User: What surface of CtsR, a bacterial transcriptional regulator, does this 72-residue minibinder cover?

Target: MPSLVDFIEEYIKQMLQKSEVVLIRRNELAEKFDCVPSQINYVLSTRFTIDRGYVVESRRGGGGYIKILKLNAKEKDKLLEILYKTVGNEISLAGALGLVERLFDDELITFREASMIDNVIRRVTGHDKSRKGDMFRAEILKSMLMALLKGG

Starting binder: MSFLEEIERALESVDDDDEDDIELIRELKFMRRVLEYLEKRLLKSGDKESREAYEKVYDVLKEIWEDFFEEQ

The predicted pose of the binder on its target:
Amino acid sequence: MPSLVDFIEEYIKQMLQKSEVVLIRRNELAEKFDCVPSQINYVLSTRFTIDRGYVVESRRGGGGYIKILKLNAKEKDKLLEILYKTVGNEISLAGALGLVERLFDDELITFREASMIDNVIRRVTGHDKSRKGDMFRAEILKSMLMALLKGG
Amino acid sequence: MSFLEEIERALESVDDDDEDDIELIRELKFMRRVLEYLEKRLLKSGDKESREAYEKVYDVLKEIWEDFFEEQ
């Protein structure tokens, strides 16, 4: 039998069939399905993910709204290209961690994904201030971002 | 059994309908893909520094995986 999570997912997917971008208040969704906002956050974090082709943006603070869009293959390639250019061939530790924090704040990656990337970057390259270390850090970060964006 | 083989076996055994398993599946797939992409990028040249970088990432991911299960 379909779950509440399944009903919420299908509703959002139906809205995305009618529009390339869905803009909904979190509280409006929670009211529609007679659930708490944390259940909406669960659906968004598990069913509307980058690897499934979705970008979810939300504002911090109470009563905020959620912006959901479905990426096609061309849009995913553009995002990856932008991230590759941002990382470059060399990136400092501070630059890499700042990018990860920005991706998390923009809800392009989950807290657990951000923590995993942070852990890898710090533990593998955090002590290495050389140019060679900056090059490996860039390569590792780009591979992790590709794993998130191009995965199936 | 290697860490990568443990990931593959774990992915075969998890229940997609279980909410607790959904996050585990996502994390396992992420770790697998990272190792696959880094293998192609870092191990292709055969040089020592690239191998050491790959092995360090591998070990960190393995430790994250092991800590996750020990906290359950």
């Amino acid at each position: 039998m379909p779950s509440l999570v399944d009903f919420i997912e299908e509703y959002i997917k139906q809205m995305l069939q009618k529009s390339e971008v869905v803009l909904i208040r979190r509280n409006e969704l929670a009211e529609k399905f007679d659930c708490v906002p944390s259940q909406i956050n669960y659906v968004l974090s598990t069913r509307f993910t980058i690897d499934r082709g979705y970008v979810v943006e939300s504002r911090r603070g109470g009563g905020g709204y959620i912006k959901i869009l479905k990426l096609n293959a061309k849009e995913k390639d553009k995002l990856l290209e932008i991230l590759y250019k941002t990382v470059g061939n060399e990136i400092s530790l501070a630059g890499a961690l700042g990018l990860v924090e920005r991706l998390f704040d923009d809800e392009l990656i989950t807290f657990r994904e951000a923590s995993m990337i942070d852990n890898v970057i710090r533990r593998v390259t955090g002590h290495d201030k050389s140019r060679k270390g900056d090059m490996f850090r860039a390569e590792i970060l780009k591979s992790m971002l590709m794993a998130l964006l191009k995965g199936g | 059994m290697s860490f990568l083989e443990e990931i593959e076996r774990a992915l075969e055994s998890v229940d997609d309908d279980d909410e607790d398993d959904i996050e585990l599946i996502r994390e396992l797939k992420f770790m697998r893909r990272v190792l696959e992409y880094l293998e192609k990028r870092l191990l292709k040249s055969g040089d020592k520094e690239s191998r050491e970088a790959y092995e360090k990432v591998y070990d960190v991911l393995k430790e994250i995986w092991e800590d996750f299960f020990e906290e359950q």

Advisor: Mainly a hydrophobic helical face that includes target Met116, Val120, Ile140 and Met144, bordered by charged residues. The binder lays its second and third helices across it. All structures and binding changes here are computed predictions, not observations.

User: Are Glu19 to Pro, Lys56 to Glu and Phe68 to Trp together an upgrade?

Advisor: No, they are a predicted sideways move, so the starting binder remains the parent. The larger Trp68 settles against target Arg112, Ser115 and Met116, but position 19 loses its hold on target Tyr42. Position 56 still meets target Val124.

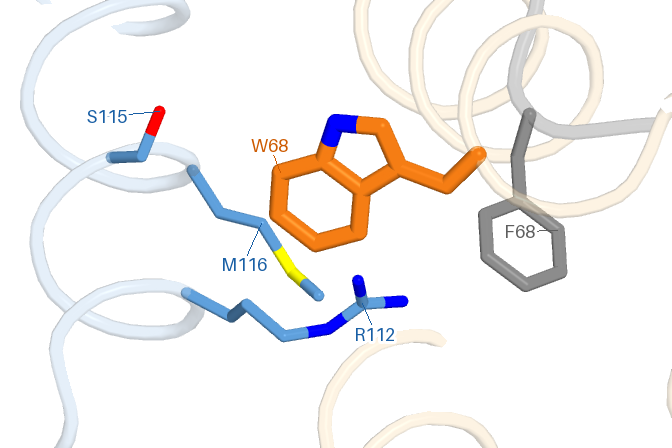
Phe68 to Trp beside target Arg112, Ser115 and Met116, with the old side chain gray, the new one orange and target residues blue. The close-ups each come from a single predicted structure, whose polar contacts are dashed; the description keeps to bonds found in a majority of the models.

User: What is your estimate for Arg26 to Val, Tyr37 to Arg, Ser50 to Val and Val57 to Met?

Advisor: Much weaker binding, by this estimate. No reliable pose emerges. The candidate gives up Arg26's salt bridge to target Glu113 and Tyr37's ring against target Met146 and Ala147, but no single change can be blamed.

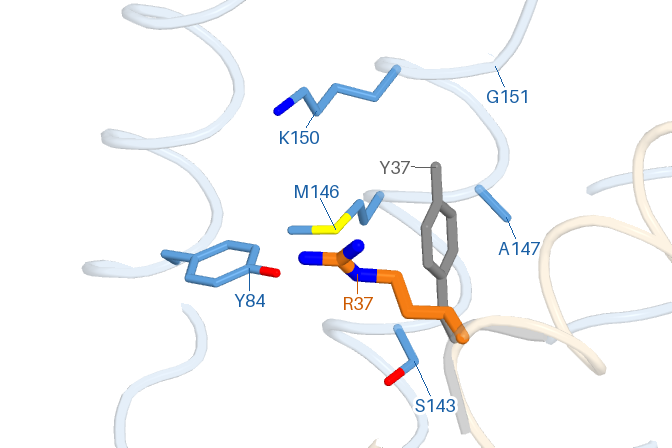
Tyr37 to Arg, overlaid on the parent's pose near target Ser143, Met146 and Ala147.

User: How would Ile64 to Leu change the interaction?

Advisor: It would strengthen it, the model predicts, making this the new parent. Ile64 only grazes target Met116 and Asn119, whereas leucine rests against both. Branching farther from the backbone probably suits that spot, and leucine also favors helices.

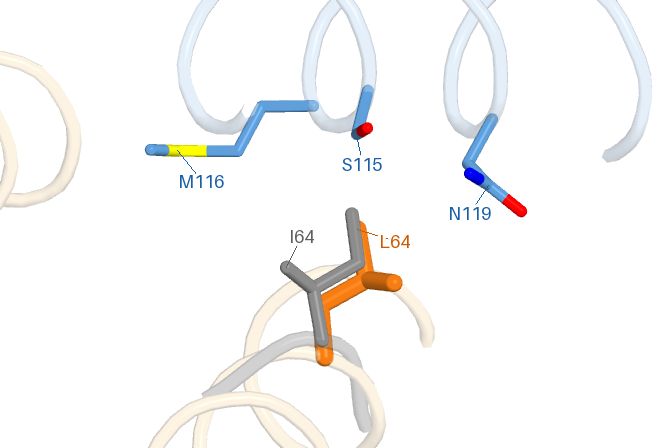
Ile64 to Leu near target Met116 and Asn119, with the old binder overlaid on the new pose.

User: Do Arg26 to Leu, Tyr37 to Phe, Arg41 to His and Leu64 to Ala strengthen or weaken the complex?

Advisor: They weaken it greatly in the prediction. The salt bridges from Arg26 to target Glu113 and Arg41 to target Glu139 disappear, and Ala64 scarcely reaches target Met116. Any of these losses may contribute.

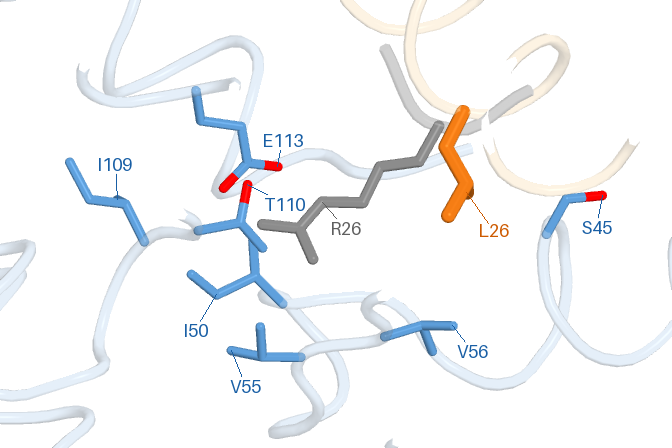
Arg26 to Leu among target Ser45, Val56 and Glu113.

User: Is combining Ile25 to Tyr, Arg26 to Tyr and Leu61 to Pro an upgrade?

Advisor: No, it is a large predicted downgrade. The binder shifts, and none of the new residues keeps a stable contact. Leu61 normally lies against target Met116 and Val120; proline gives that up and probably distorts the third helix.

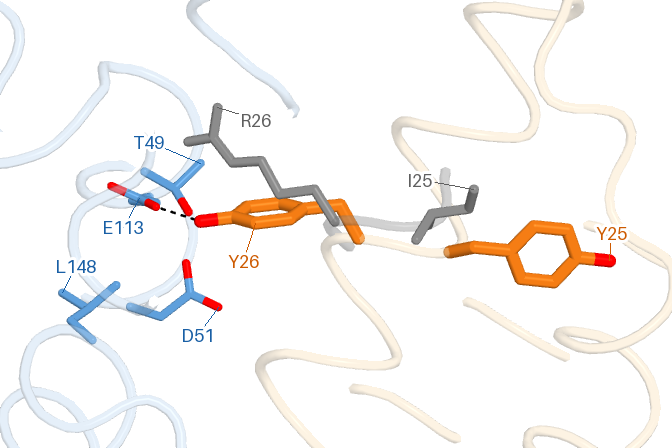
Arg26 to Tyr and Ile25 to Tyr near target Thr49, Asp51 and Glu113, with the old binder overlaid on the new pose.

User: Could you estimate the effect of Val34 to Ser, Leu42 to Phe, Val57 to Ile and Phe68 to Trp?

Advisor: They strengthen binding, by this estimate, and all carry forward. Phe42 adds target Glu139 to its contacts with Phe136 and Ile140, while Ile57 extends to target Ile140. Ser34 and Trp68 keep their predecessors' partners. Fuller hydrophobic packing is a plausible cause, though the credit is shared.

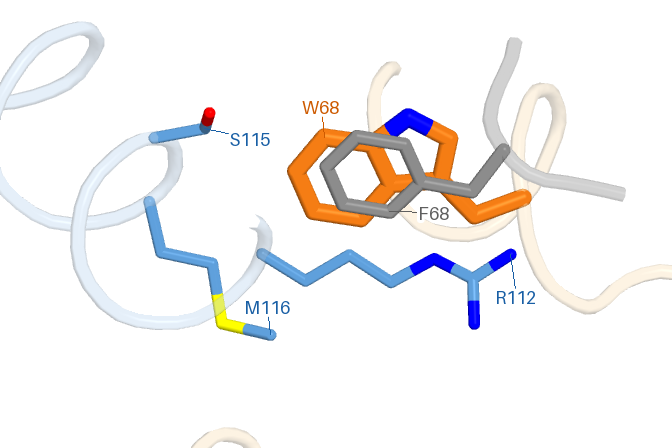
Phe68 to Trp against target Arg112, Ser115 and Met116.

User: How would Phe3 to Leu, Glu19 to Pro and Lys56 to Glu change things?

Advisor: They would improve predicted binding, giving a new parent. The contacts don't explain why: positions 3 and 19 have no lasting target partner, and position 56 touches target Val124 either way.

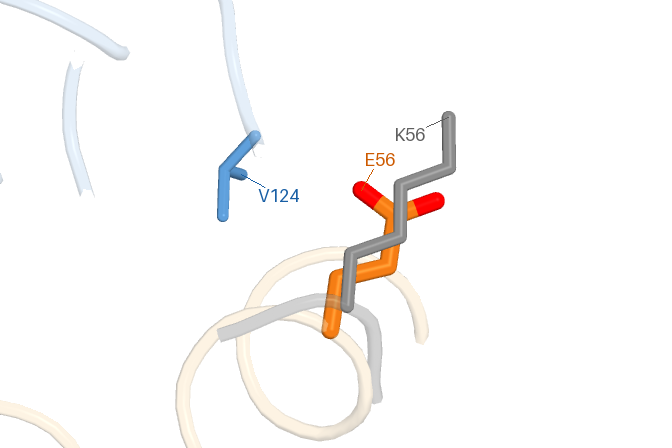
Lys56 to Glu beside target Val124.

User: Do Leu43 to Phe, Glu56 to Lys and Glu71 to Asn strengthen or weaken the complex?

Advisor: They do neither in the model, so the parent stays. Positions 43 and 71 make no consistent target contact, and Lys56 still meets target Val124. Charge at position 56 seems to matter little.

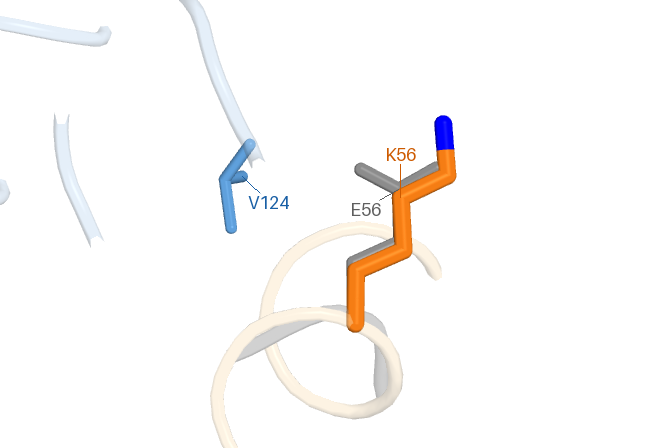
Glu56 to Lys beside target Val124, with the old binder overlaid on the new pose.

User: Is Arg26 to Gly an upgrade?

Advisor: No, it is a predicted sideways move and isn't kept. Glycine forfeits the salt bridge to target Glu113 and a hydrogen bond to target Leu108's backbone, while binder Glu27 gains contact with Glu113. Arg26 looks dispensable here, so its loss alone probably doesn't explain the earlier setbacks.

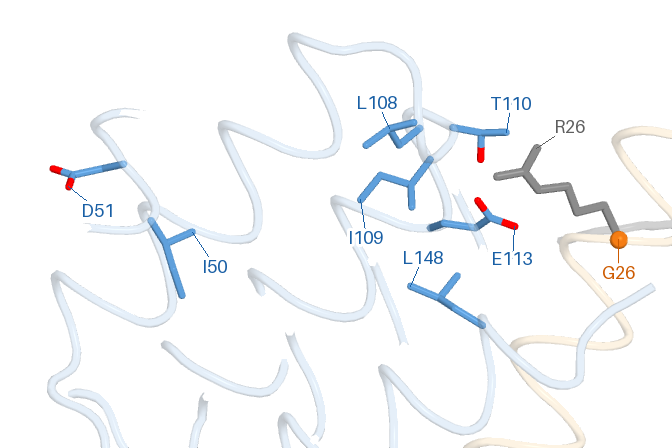
Arg26 to Gly near target Leu108, Thr110 and Glu113.

User: What do you estimate for Phe30 to Tyr, Met31 to Trp and Glu63 to Lys?

Advisor: Far weaker binding, by this estimate. Tyr30 loses Phe30's contacts with target Ile117, Met144 and Ala147, perhaps because a hydroxyl suits that greasy pocket poorly. Lys63 replaces a salt bridge to target Arg123 with a like charge. Trp31 still touches target Met116.

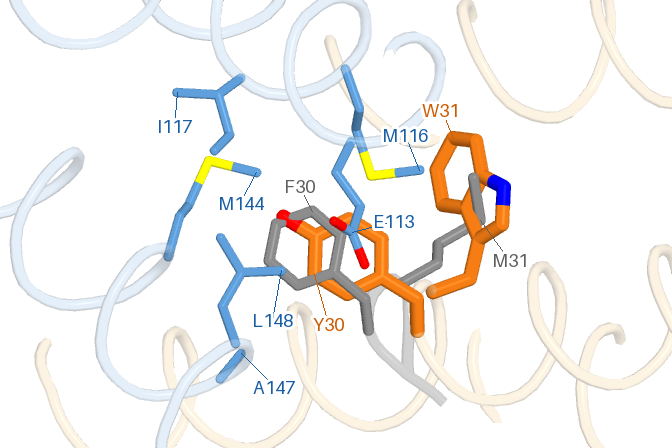
Phe30 to Tyr and Met31 to Trp near target Met116, Ile117, Met144 and Leu148.

User: How would Phe30 to Leu, Leu61 to Thr, Glu63 to Leu and Leu64 to Pro affect the interaction?

Advisor: They would sharply weaken it, the model predicts, leaving no dependable pose. The candidate alters much of the packing around target Met116, removes the charge paired with target Arg123 and puts proline inside a helix. These effects can't be separated.

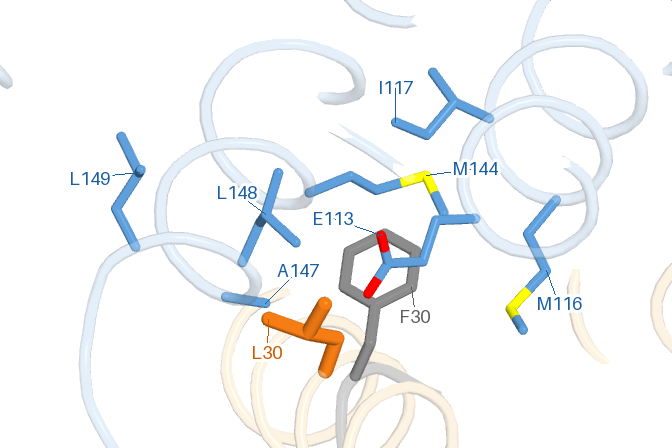
Phe30 to Leu, overlaid on the parent's pose near target Met116, Ile117 and Met144.

User: Do Arg41 to Gln, Glu49 to Lys, Val60 to Tyr and Phe69 to Trp strengthen or weaken the complex?

Advisor: They weaken it substantially, as modelled. Gln41 keeps only a hydrogen bond to target Glu139, Lys49 loses the salt bridge to target Lys132, and Trp69 leaves target Arg112. Tyr60's new hydrogen bond to target Asn119 apparently doesn't compensate.

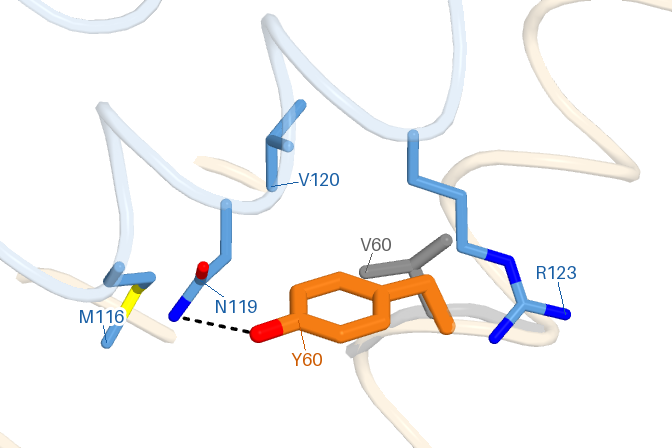
Val60 to Tyr near target Asn119, Val120 and Arg123, with the old binder overlaid on the new pose.

User: Is Arg33 to Lys an upgrade?

Advisor: No, predicted binding is about level, and the parent stands. Lysine still lies against target Ala147 but drops the hydrogen bond to its backbone, suggesting that bond contributes little.

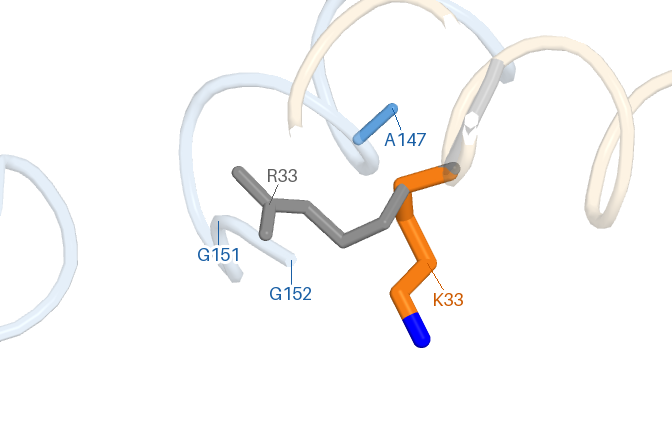
Arg33 to Lys near target Ala147 and Gly151, with the old binder overlaid on the new pose.

User: What is your best estimate for Phe30 to Ile, Arg33 to Met and Glu56 to Ser?

Advisor: They weaken binding greatly, by this estimate. Of Phe30's partners, Ile30 keeps only target Leu148. Met33 makes the same contacts as the tolerated lysine, and Ser56 still meets target Val124, so the underfilled pocket is the likeliest cause.

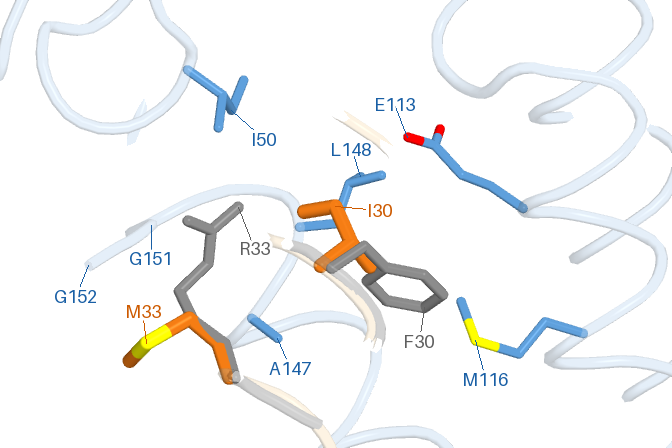
Phe30 to Ile and Arg33 to Met near target Met116, Ala147 and Leu148, with the old binder overlaid on the new pose.

User: How would Tyr37 to Ile change the interaction?

Advisor: It likely wouldn't change it, so Tyr37 stays. Isoleucine still covers target Met146 and Ala147 and also touches Ser143. A nonpolar side chain without a ring seems sufficient.

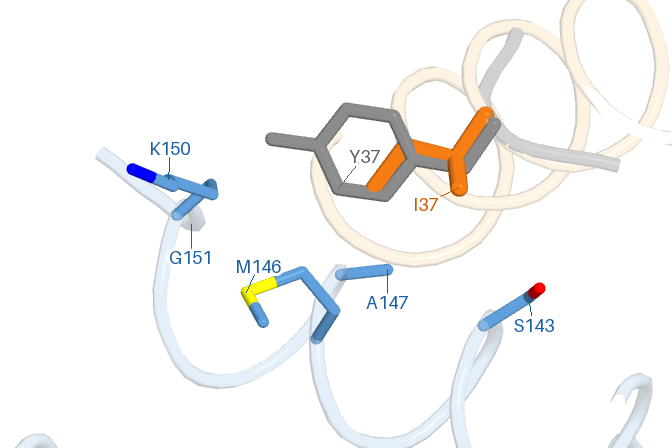
Tyr37 to Ile against target Ser143, Met146 and Ala147.

User: Do Arg41 to Tyr, Ala53 to Arg, Glu63 to Gln and Leu64 to Asn strengthen or weaken the complex?

Advisor: They weaken it in the prediction. Arg53 gains a salt bridge to target Asp128, and Asn64 hydrogen-bonds to target Asn119. Those gains may be outweighed by losing the bridges to target Glu139 and Arg123 and placing a polar group against target Met116.

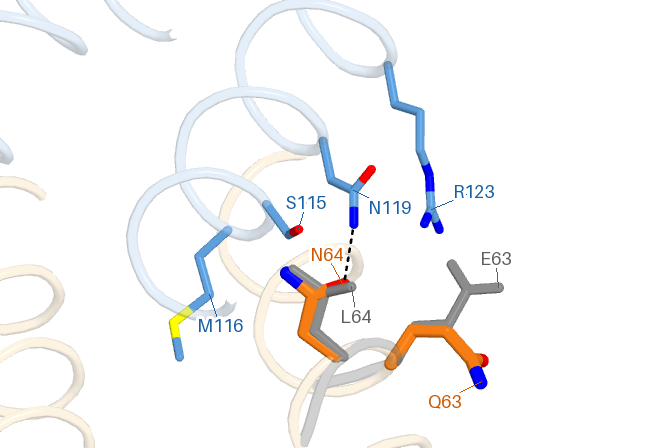
Leu64 to Asn and Glu63 to Gln near target Met116, Asn119 and Arg123, with the old binder overlaid on the new pose.

User: Is Glu23 to Leu an upgrade?

Advisor: No, it is a predicted sideways move. Leucine only brushes target Thr110, where glutamate sits more closely, so that contact seems minor. The parent is unchanged.

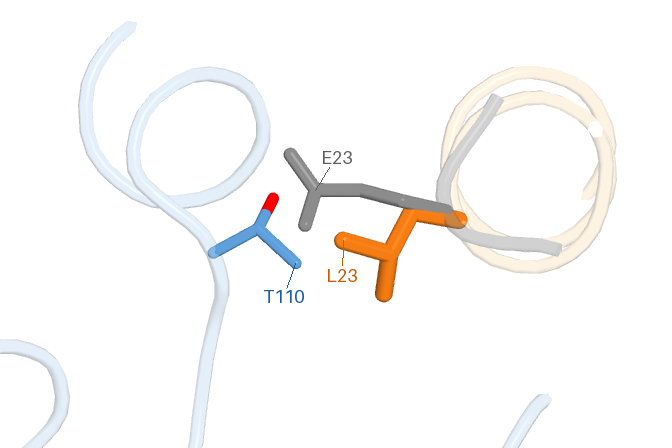
Glu23 to Leu beside target Thr110.

User: Which design is best overall?

Advisor: The current parent, predicted to bind far better than the start, with a confidently modelled interface. It carries Phe3 to Leu, Glu19 to Pro, Val34 to Ser, Leu42 to Phe, Lys56 to Glu, Val57 to Ile, Ile64 to Leu and Phe68 to Trp.

Final binder: MSLLEEIERALESVDDDDPDDIELIRELKFMRRSLEYLEKRFLKSGDKESREAYEEIYDVLKELWEDWFEEQ

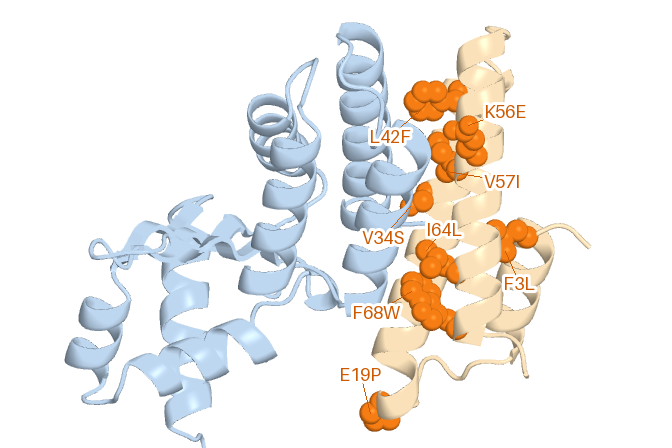
The final complex, with the target pale blue, the binder pale orange and side chains that differ from the start as orange spheres.

User: What does this target want from a binder?

Advisor: The predictions favor close hydrophobic packing. Binder Phe30 fills the pocket around target Ile117, Met144 and Leu148, and Leu61 and Leu64 cover target Met116, with Trp68 alongside. Leu38, Phe42 and Ile57 gather around target Ile140. Of the gains, only Leu64 is established by a single change.

At the rim, they favor a positive residue at binder position 41, facing target Glu139, and negative ones at 49 and 63, facing target Lys132 and Arg123. Binder positions 23, 26, 33, 37 and 56 look more forgiving.

They disfavor replacing Phe30, small or polar residues at 64, prolines within the third helix and loss of those rim charges, though each warning comes from candidates with several changes at once.